The target is an Archease domain-containing protein from Candidatus Marsarchaeota.

Target sequence: MIQLVPFRYLEDVAIADVAFEATSDTLEGLFEEAAKALTELMVNTQTLKGESETEFTVEAESVDLLLFNFLTKIIYFKDAEAILFKEIRVKISKKTQYTLFAKGLCDKIDYSTQELRLDAKAITFHMFEISKNDVWHCRVVVDV

Starting minibinder sequence: MKEIVDRLYNIADELLQIFDRVMVDLLRPSGDRELMNAFSPLHVEMFKIYKSVRSLRDEVHRQ

The predicted pose of the binder on its target:
């Protein structure tokens, strides 16, 4: 049976957003899972070797801004240094503000050996959330 | 009562999305680091406002 109102809306799909959620028993574990989720958006991490190691720090006044800054730094390494992380471990401390120390196993981007996926352009504040009930939880929307 | 809070939430959410667009689509491609640095605190403050409005909406709906 043919539709009586045959119309289609053509949308300009110039922007594609991808969202993920993560959980963990610990704050550090939550950040590590979020990093894994972001990286899996960009590459099949099983095709990364992790032959190099990079360390970095980020700081923020609150845990949600710390996560935002942390994930944004991962995108920075992709854009500025052509580096993708197979694995990241973090330590988080707080004095006057939160400080995150990250140590990551990484590789230079190599189109011939790596299965690249989406290009993550930015972390957004849209629907951005981090909270703890019984476990830590976050939701992140990535501009791709 | 719930209707006006829902409208406030929708406006705040829309503003936050516009702030995201300004940073991602205008400022970052421009390469103007001074303007990006000046905008960044405004972007963060808009996120804080959005969170407050969301919390208010959630409280009103819980009742």
């Amino acid at each position: 049976m043919i539709q009586l109102v045959p119309f289609r809306y053509l949308e300009d799909v110039a922007i594609a957003d991808v969202a993920f959620e993560a959980t963990s028993d610990t704050l550090e574990g939550l950040f590590e899972e979020a990093a894994k989720a972001l990286t899996e958006l960009m590459v099949n991490t099983q095709t990364l070797k992790g032959e190099s190691e990079t360390e970095f720090t980020v700081e923020a006044e609150s845990v949600d801004l710390l996560l935002f800054n942390f994930l944004t730094k991962i995108i920075y390494f992709k854009d500025a240094e052509a580096i993708l992380f197979k694995e990241i471990r973090v330590k988080i401390s707080k004095k006057t503000q939160y400080t995150l120390f990250a140590k990551g196993l990484c590789d230079k981007i190599d189109y011939s050996t790596q299965e690249l996926r989406l290009d993550a352009k930015a972390i957004t504040f849209h629907m951005f959330e981090i909270s703890k009930n019984d476990v830590w939880h976050c939701r992140v929307v990535v501009d791709v | 009562m719930k209707e006006i809070v829902d409208r406030l939430y929708n406006i705040a959410d829309e503003l936050l999305q516009i702030f995201d667009r300004v940073m991602v689509d205008l400022l970052r491609p421009s390469g103007d680091r001074e303007l990006m640095n000046a905008f960044s605190p405004l972007h963060v403050e808009m996120f804080k406002i959005y969170k407050s409005v969301r919390s208010l909406r959630d409280e009103v709906h819980r009742q």

Every structure and binding outcome described here is computed, not measured.

## Round 1: R21H

The binder's R21, on helix 1, forms a salt bridge with the target's D143. Now, when it comes to R21H, predicted binding to the target stays about where it was. The shorter, mostly neutral histidine makes no lasting contact with the target, which suggests that the starting design can spare this bridge. The starting design remains the running best.

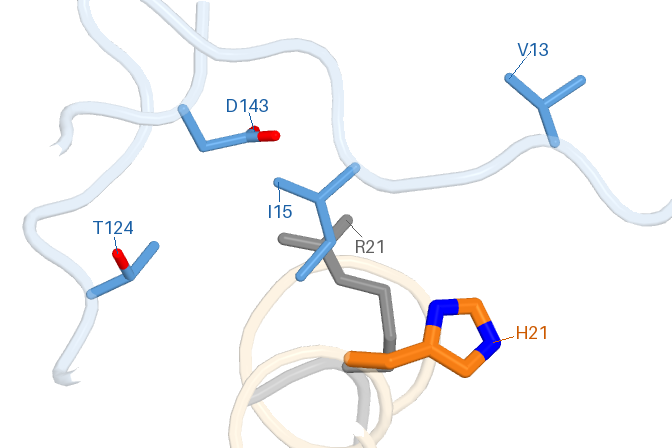
R21H near target residues T124 and D143, with the old side chain in gray, the new one in orange and the target's residues in blue. Dashes in these pictures mark polar contacts in a single prediction; the text counts only contacts that most of the models share.

## Round 2: V24Y and R28K

On helix 1, the binder's V24 rests against the target's A122, and its R28 hydrogen-bonds to the backbone of target K121. V24Y with R28K on the target: probable impairment. Y24 still meets A122, while K28 keeps the backbone bond and adds a salt bridge to target D79. The tyrosine may be too bulky here, but either mutation could be responsible. Neither is kept.

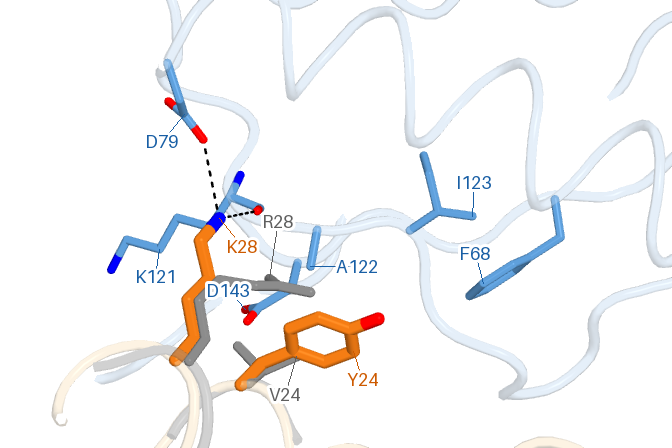
V24Y and R28K with target residues D79, K121 and A122.

## Round 3: R21K

R21K puts another positive side chain in place of the arginine that pairs with target D143. Per the model, this mutation probably leaves recognition of the target intact. Despite its charge, the lysine finds no regular partner, so the bridge again looks dispensable in the starting design. The running best keeps R21.

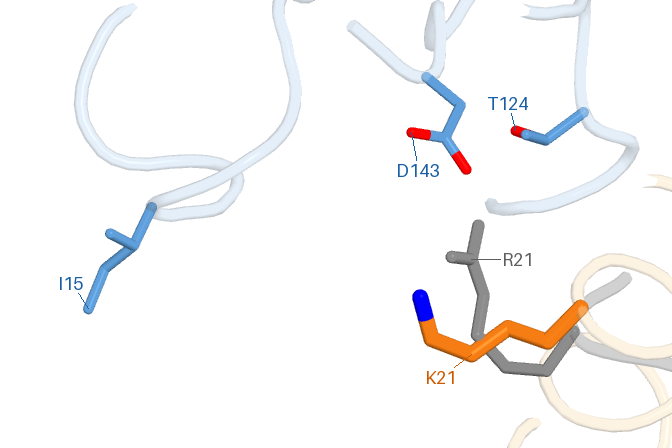
R21K beside the target's I15, T124 and D143.

## Round 4: R28Q

R28Q replaces the arginine bonded to the backbone of target K121 with a shorter, neutral side chain. Introducing it is predicted to raise binding to the target. Q28 only grazes the target's K121 and A122, so the contacts do not explain the gain. One possibility is that it helps to remove a positive charge near the target's lysine. R28Q enters the running best.

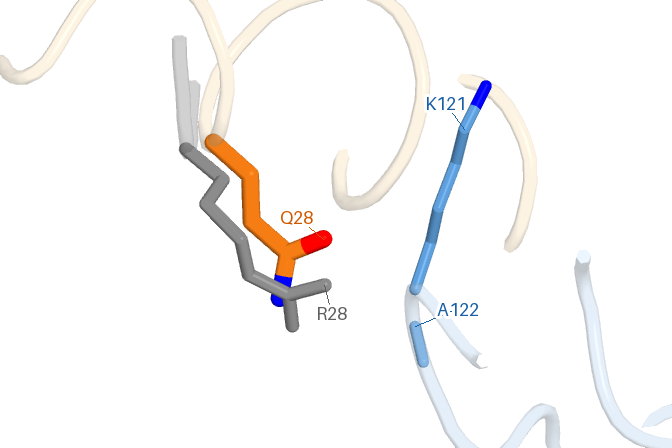
R28Q next to target residues K121 and A122.

## Round 5: Q28K and R54F

The binder's Q28 lightly touches target K121 and A122, and its R54, on helix 2, brushes target F128 and E129. When it comes to Q28K with R54F, predicted binding gets worse. K28 bridges to target D79 and bonds to the K121 backbone, while F54 has no persistent contact. Lysine at 28 has now appeared in two losing pairs, although an exposed phenylalanine could also be the cost here. Both mutations are dropped.

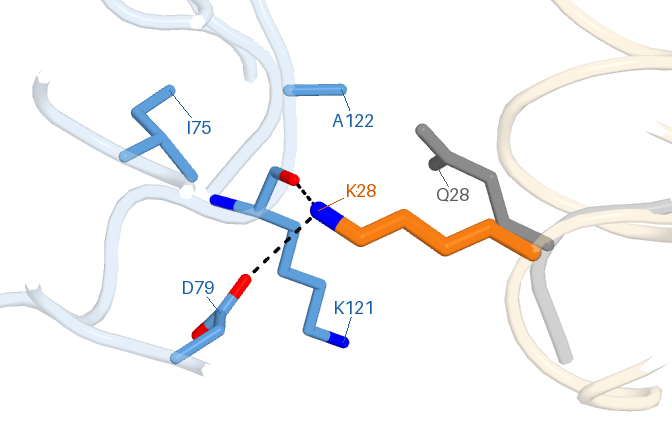
Q28K with the target's D79, K121 and A122.

## Round 6: R21K and K51R

These mutations alter two salt bridges, binder R21 to target D143 and binder K51 to target D64. R21K with K51R on the target: probably a wash. K21 loses its bridge, whereas R51 keeps its own, lies against D64 and hydrogen-bonds to target S62. The binder's R54 also gains contacts with target E129 and the F128 backbone. Gains on helix 2 may offset a loss on helix 1, or neither may matter much. The running best is unchanged.

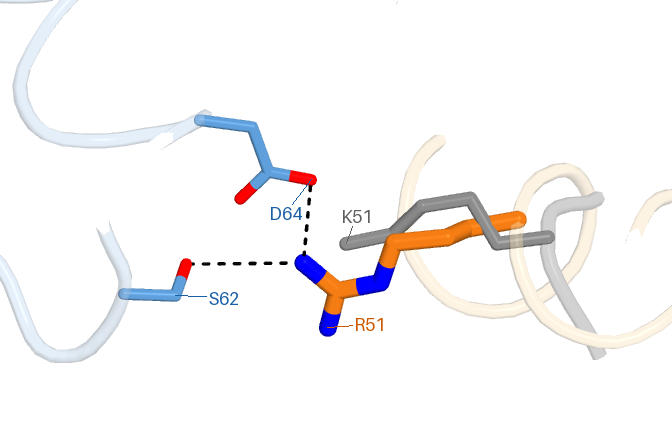
K51R beside target residues S62 and D64.

## Round 7: R21N

R21N swaps the arginine that reaches target D143 for a short, neutral amide. Per the model, it probably impairs recognition of the target. N21 holds no steady contact, and the lost bridge is a plausible cause. Since the starting design tolerates that loss, the bridge may matter more with Q28 present, or asparagine, a poor helix former, may carry its own cost. R21 stays.

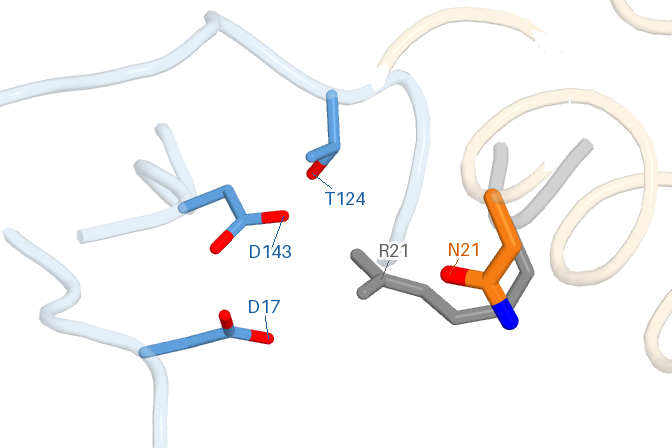
R21N with target residues D17, T124 and D143.

## Round 8: V24T

In the running best, V24 sits against the target's A122 and D143. Introducing V24T is expected to lower binding to the target. Threonine keeps the A122 contact and trades packing against D143 for a hydrogen bond to it. The two side chains are similar in shape, so this spot appears to prefer a nonpolar one: a hydroxyl must shed water to enter an interface, and a new bond may not repay that. V24T is set aside.

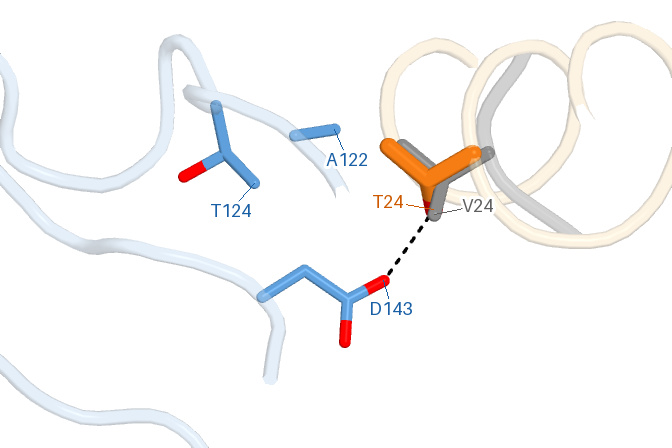
V24T among the target's A122, T124 and D143.

## Round 9: D20E and R21Y

The binder's D20 lies against target T124 and F125 and hydrogen-bonds to the backbone of F125 and H126, while its R21 pairs with target D143. Now, with D20E and R21Y, modelled binding gets worse.

E20 still touches T124 but loses the backbone bonds and brings its negative charge near D143. Y21 makes no stable contact. Elsewhere, binder D13, Y50 and R54 gain hydrogen bonds to the target, while binder Q17 and V24 lose their contacts with H126 and D143, respectively. Glutamate is plausibly too long to fit this target loop, though its effect cannot be separated from that of R21Y. Neither is carried forward.

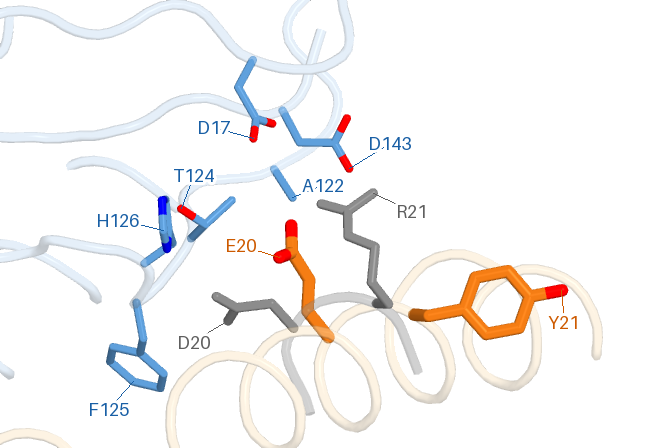
D20E and R21Y with target residues T124, F125, H126 and D143.

## Round 10: Q17M and F47E

The binder's Q17 leans on target H126, and its F47, on helix 2, nestles among target D64, L65, F125 and F128. Q17M with F47E on the target: probable impairment, and a large one. The binder can no longer be placed reliably, so there are no new contacts to read. A negative charge in a largely hydrophobic patch beside D64 is a likely cause, but Q17M may contribute. Both are discarded.

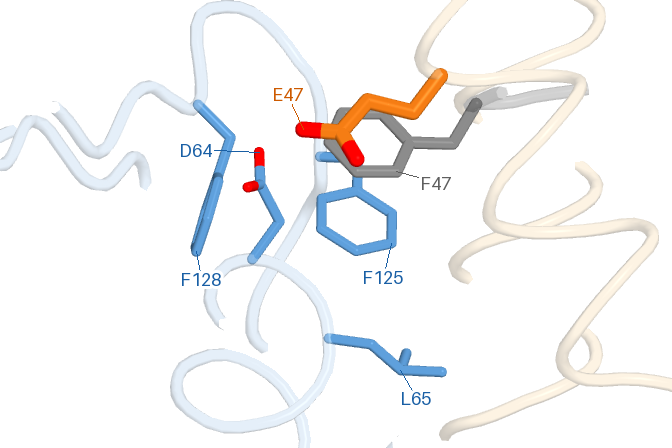
F47E with the target's D64, L65, F125 and F128.

## Round 11: F47L

F47L changes only the binder's ring amid target D64, L65, F125 and F128, leaving a smaller hydrophobic side chain. Per the model, it probably impairs recognition of the target severely. Again, no trustworthy arrangement of the complex emerges. Hydrophobicity alone seems insufficient, and the patch likely needs the size and flat aromatic face of phenylalanine. The running best retains F47.

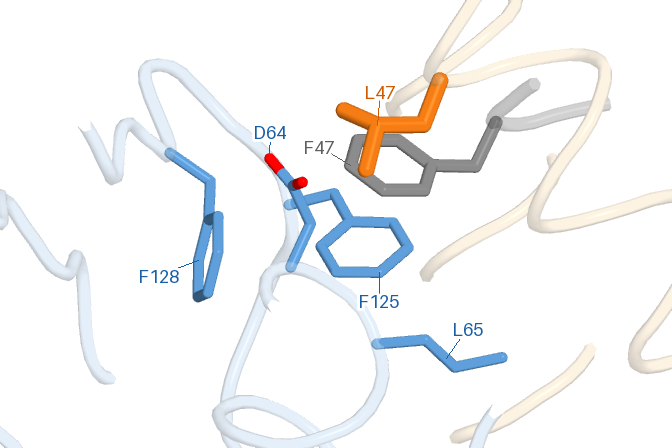
F47L with target residues D64, L65, F125 and F128.

## Round 12: L15T and V24I

The binder's L15 has no regular contact with the target, while its V24 meets target A122 and D143. Introducing L15T and V24I is predicted to raise binding. T15 also stays off the target, I24 keeps both of valine's partners, and binder D25 no longer sits close to the like charge of D143. A fuller nonpolar fit and less repulsion may explain the gain, although neither mutation is tested alone. Both join the running best.

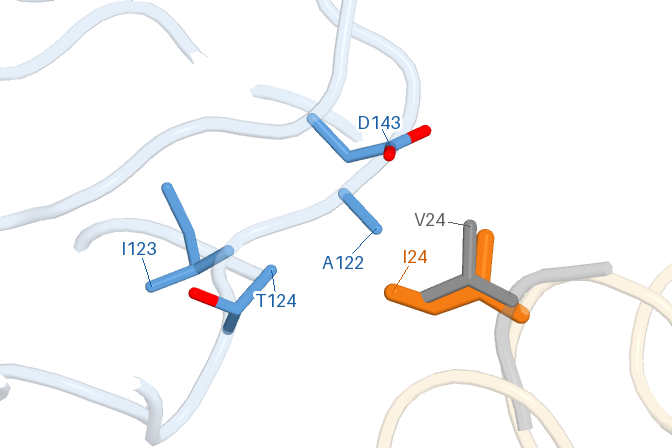
V24I beside the target's A122, I123, T124 and D143.

## Round 13: R21H

R21H is now made in a binder carrying T15, I24 and Q28, where R21 still pairs with target D143. When it comes to this mutation here, predicted binding gets worse. H21 has no lasting partner, and binder D25 is again close to D143. The same mutation makes little difference in round 1, so the value of the arginine appears to depend on the surrounding sequence. R21 is retained.

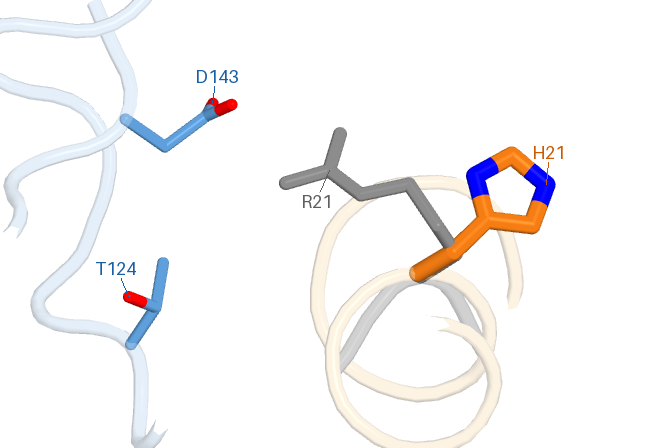
R21H next to the target's T124 and D143.

## Round 14: R21Q

R21Q replaces the same partner of target D143 with a fairly long but uncharged side chain. Its predicted effect on binding: probable impairment. Q21 does not settle against the target, and binder D25 once more approaches D143. In this background, arginine may both bridge to D143 and ease the repulsion between the two acids. The running best stands.

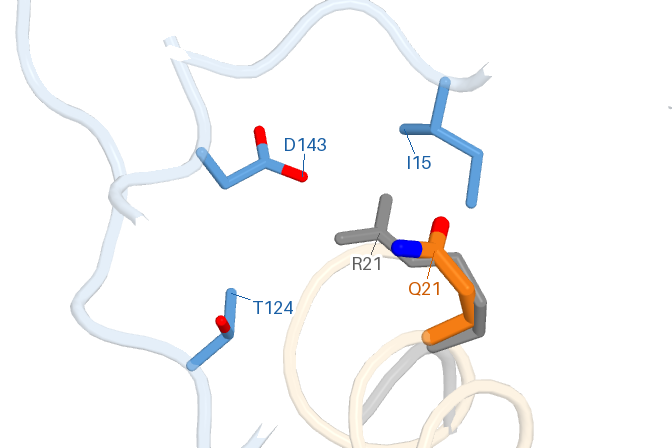
R21Q with target residues I15, T124 and D143.

## Round 15: H43R

The binder's H43, on helix 2, rests on target F125. Per the model, H43R probably enhances recognition of the target. R43 preserves that contact and adds a hydrogen bond to the backbone of target I123. Arginine's length likely lets it lie against the ring while its tip reaches a backbone carbonyl. H43R is carried forward.

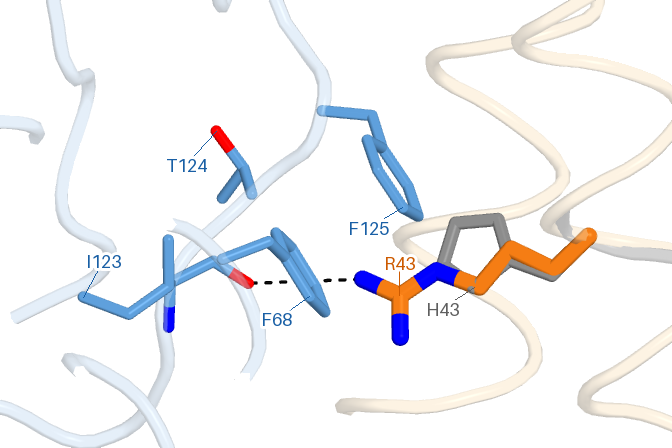
H43R among the target's F68, I123, T124 and F125.

## Round 16: M36Q and R54K

On helix 2, the binder's M36 makes no consistent target contact, and its R54 only skims target F128 and E129. Introducing M36Q and R54K is expected to leave binding essentially intact. Q36 likewise finds no partner, and K54 just brushes E129, so both positions seem peripheral. Neither mutation is kept.

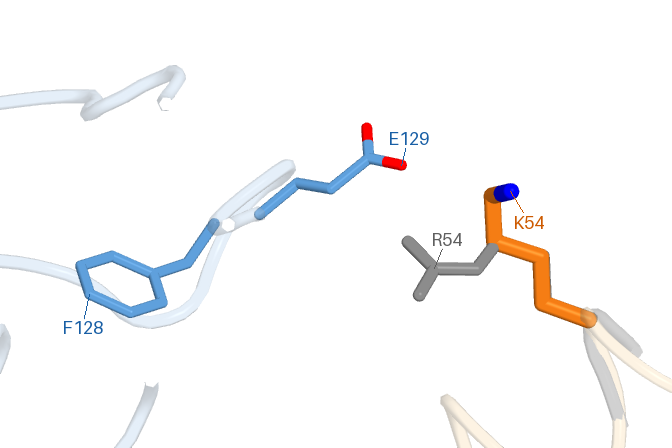
R54K near target residues F128 and E129.

## The design and its interface

The overall best is the design from round 15, which carries L15T, V24I, R28Q and H43R. Its predicted binding is far better than that of the starting design, and its interface is modelled with confidence.

Final sequence: MKEIVDRLYNIADETLQIFDRVMIDLLQPSGDRELMNAFSPLRVEMFKIYKSVRSLRDEVHRQ

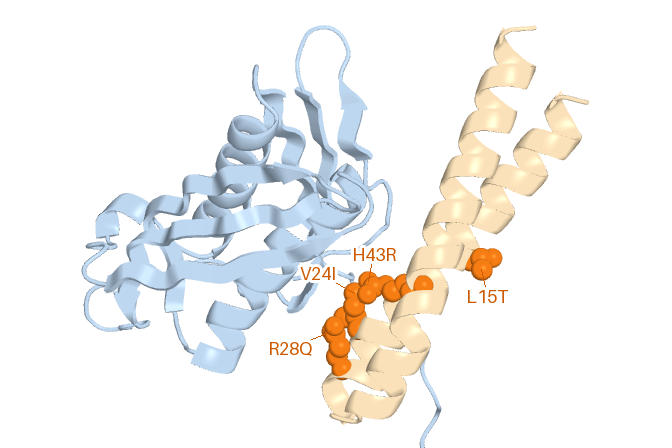
The whole final complex, with the target in pale blue, the binder in pale orange and the side chains that differ from the start as orange spheres.

The predictions favor a binder built around phenylalanine at 47, set into the target patch of D64, L65, F125 and F128. Binder L16 and V44 extend the nonpolar contact to F125 and L65, respectively. Along the target's stretch from I123 to H126, they favor side chains that bond to backbone: arginine at 43 and, on less direct evidence, aspartate at 20. Facing target A122 and D143, they favor a medium-sized nonpolar residue at 24, such as isoleucine, and arginine at 21. Neutral glutamine is preferred to arginine at 28. Binder K48 and K51 pair with target E61 and D64, and binder Q17 touches H126, though no round isolates their worth.

Above all, the predictions argue against giving up the ring at 47, even for leucine. They also disfavor threonine at 24 and uncharged replacements for R21 in the improved designs. Tyrosine at 24, glutamate at 20 and lysine at 28 are suspect, but appear only in paired mutations. An added hydrogen bond or salt bridge does not by itself ensure better predicted binding, so the side chain that makes it should also suit its site in size and polarity.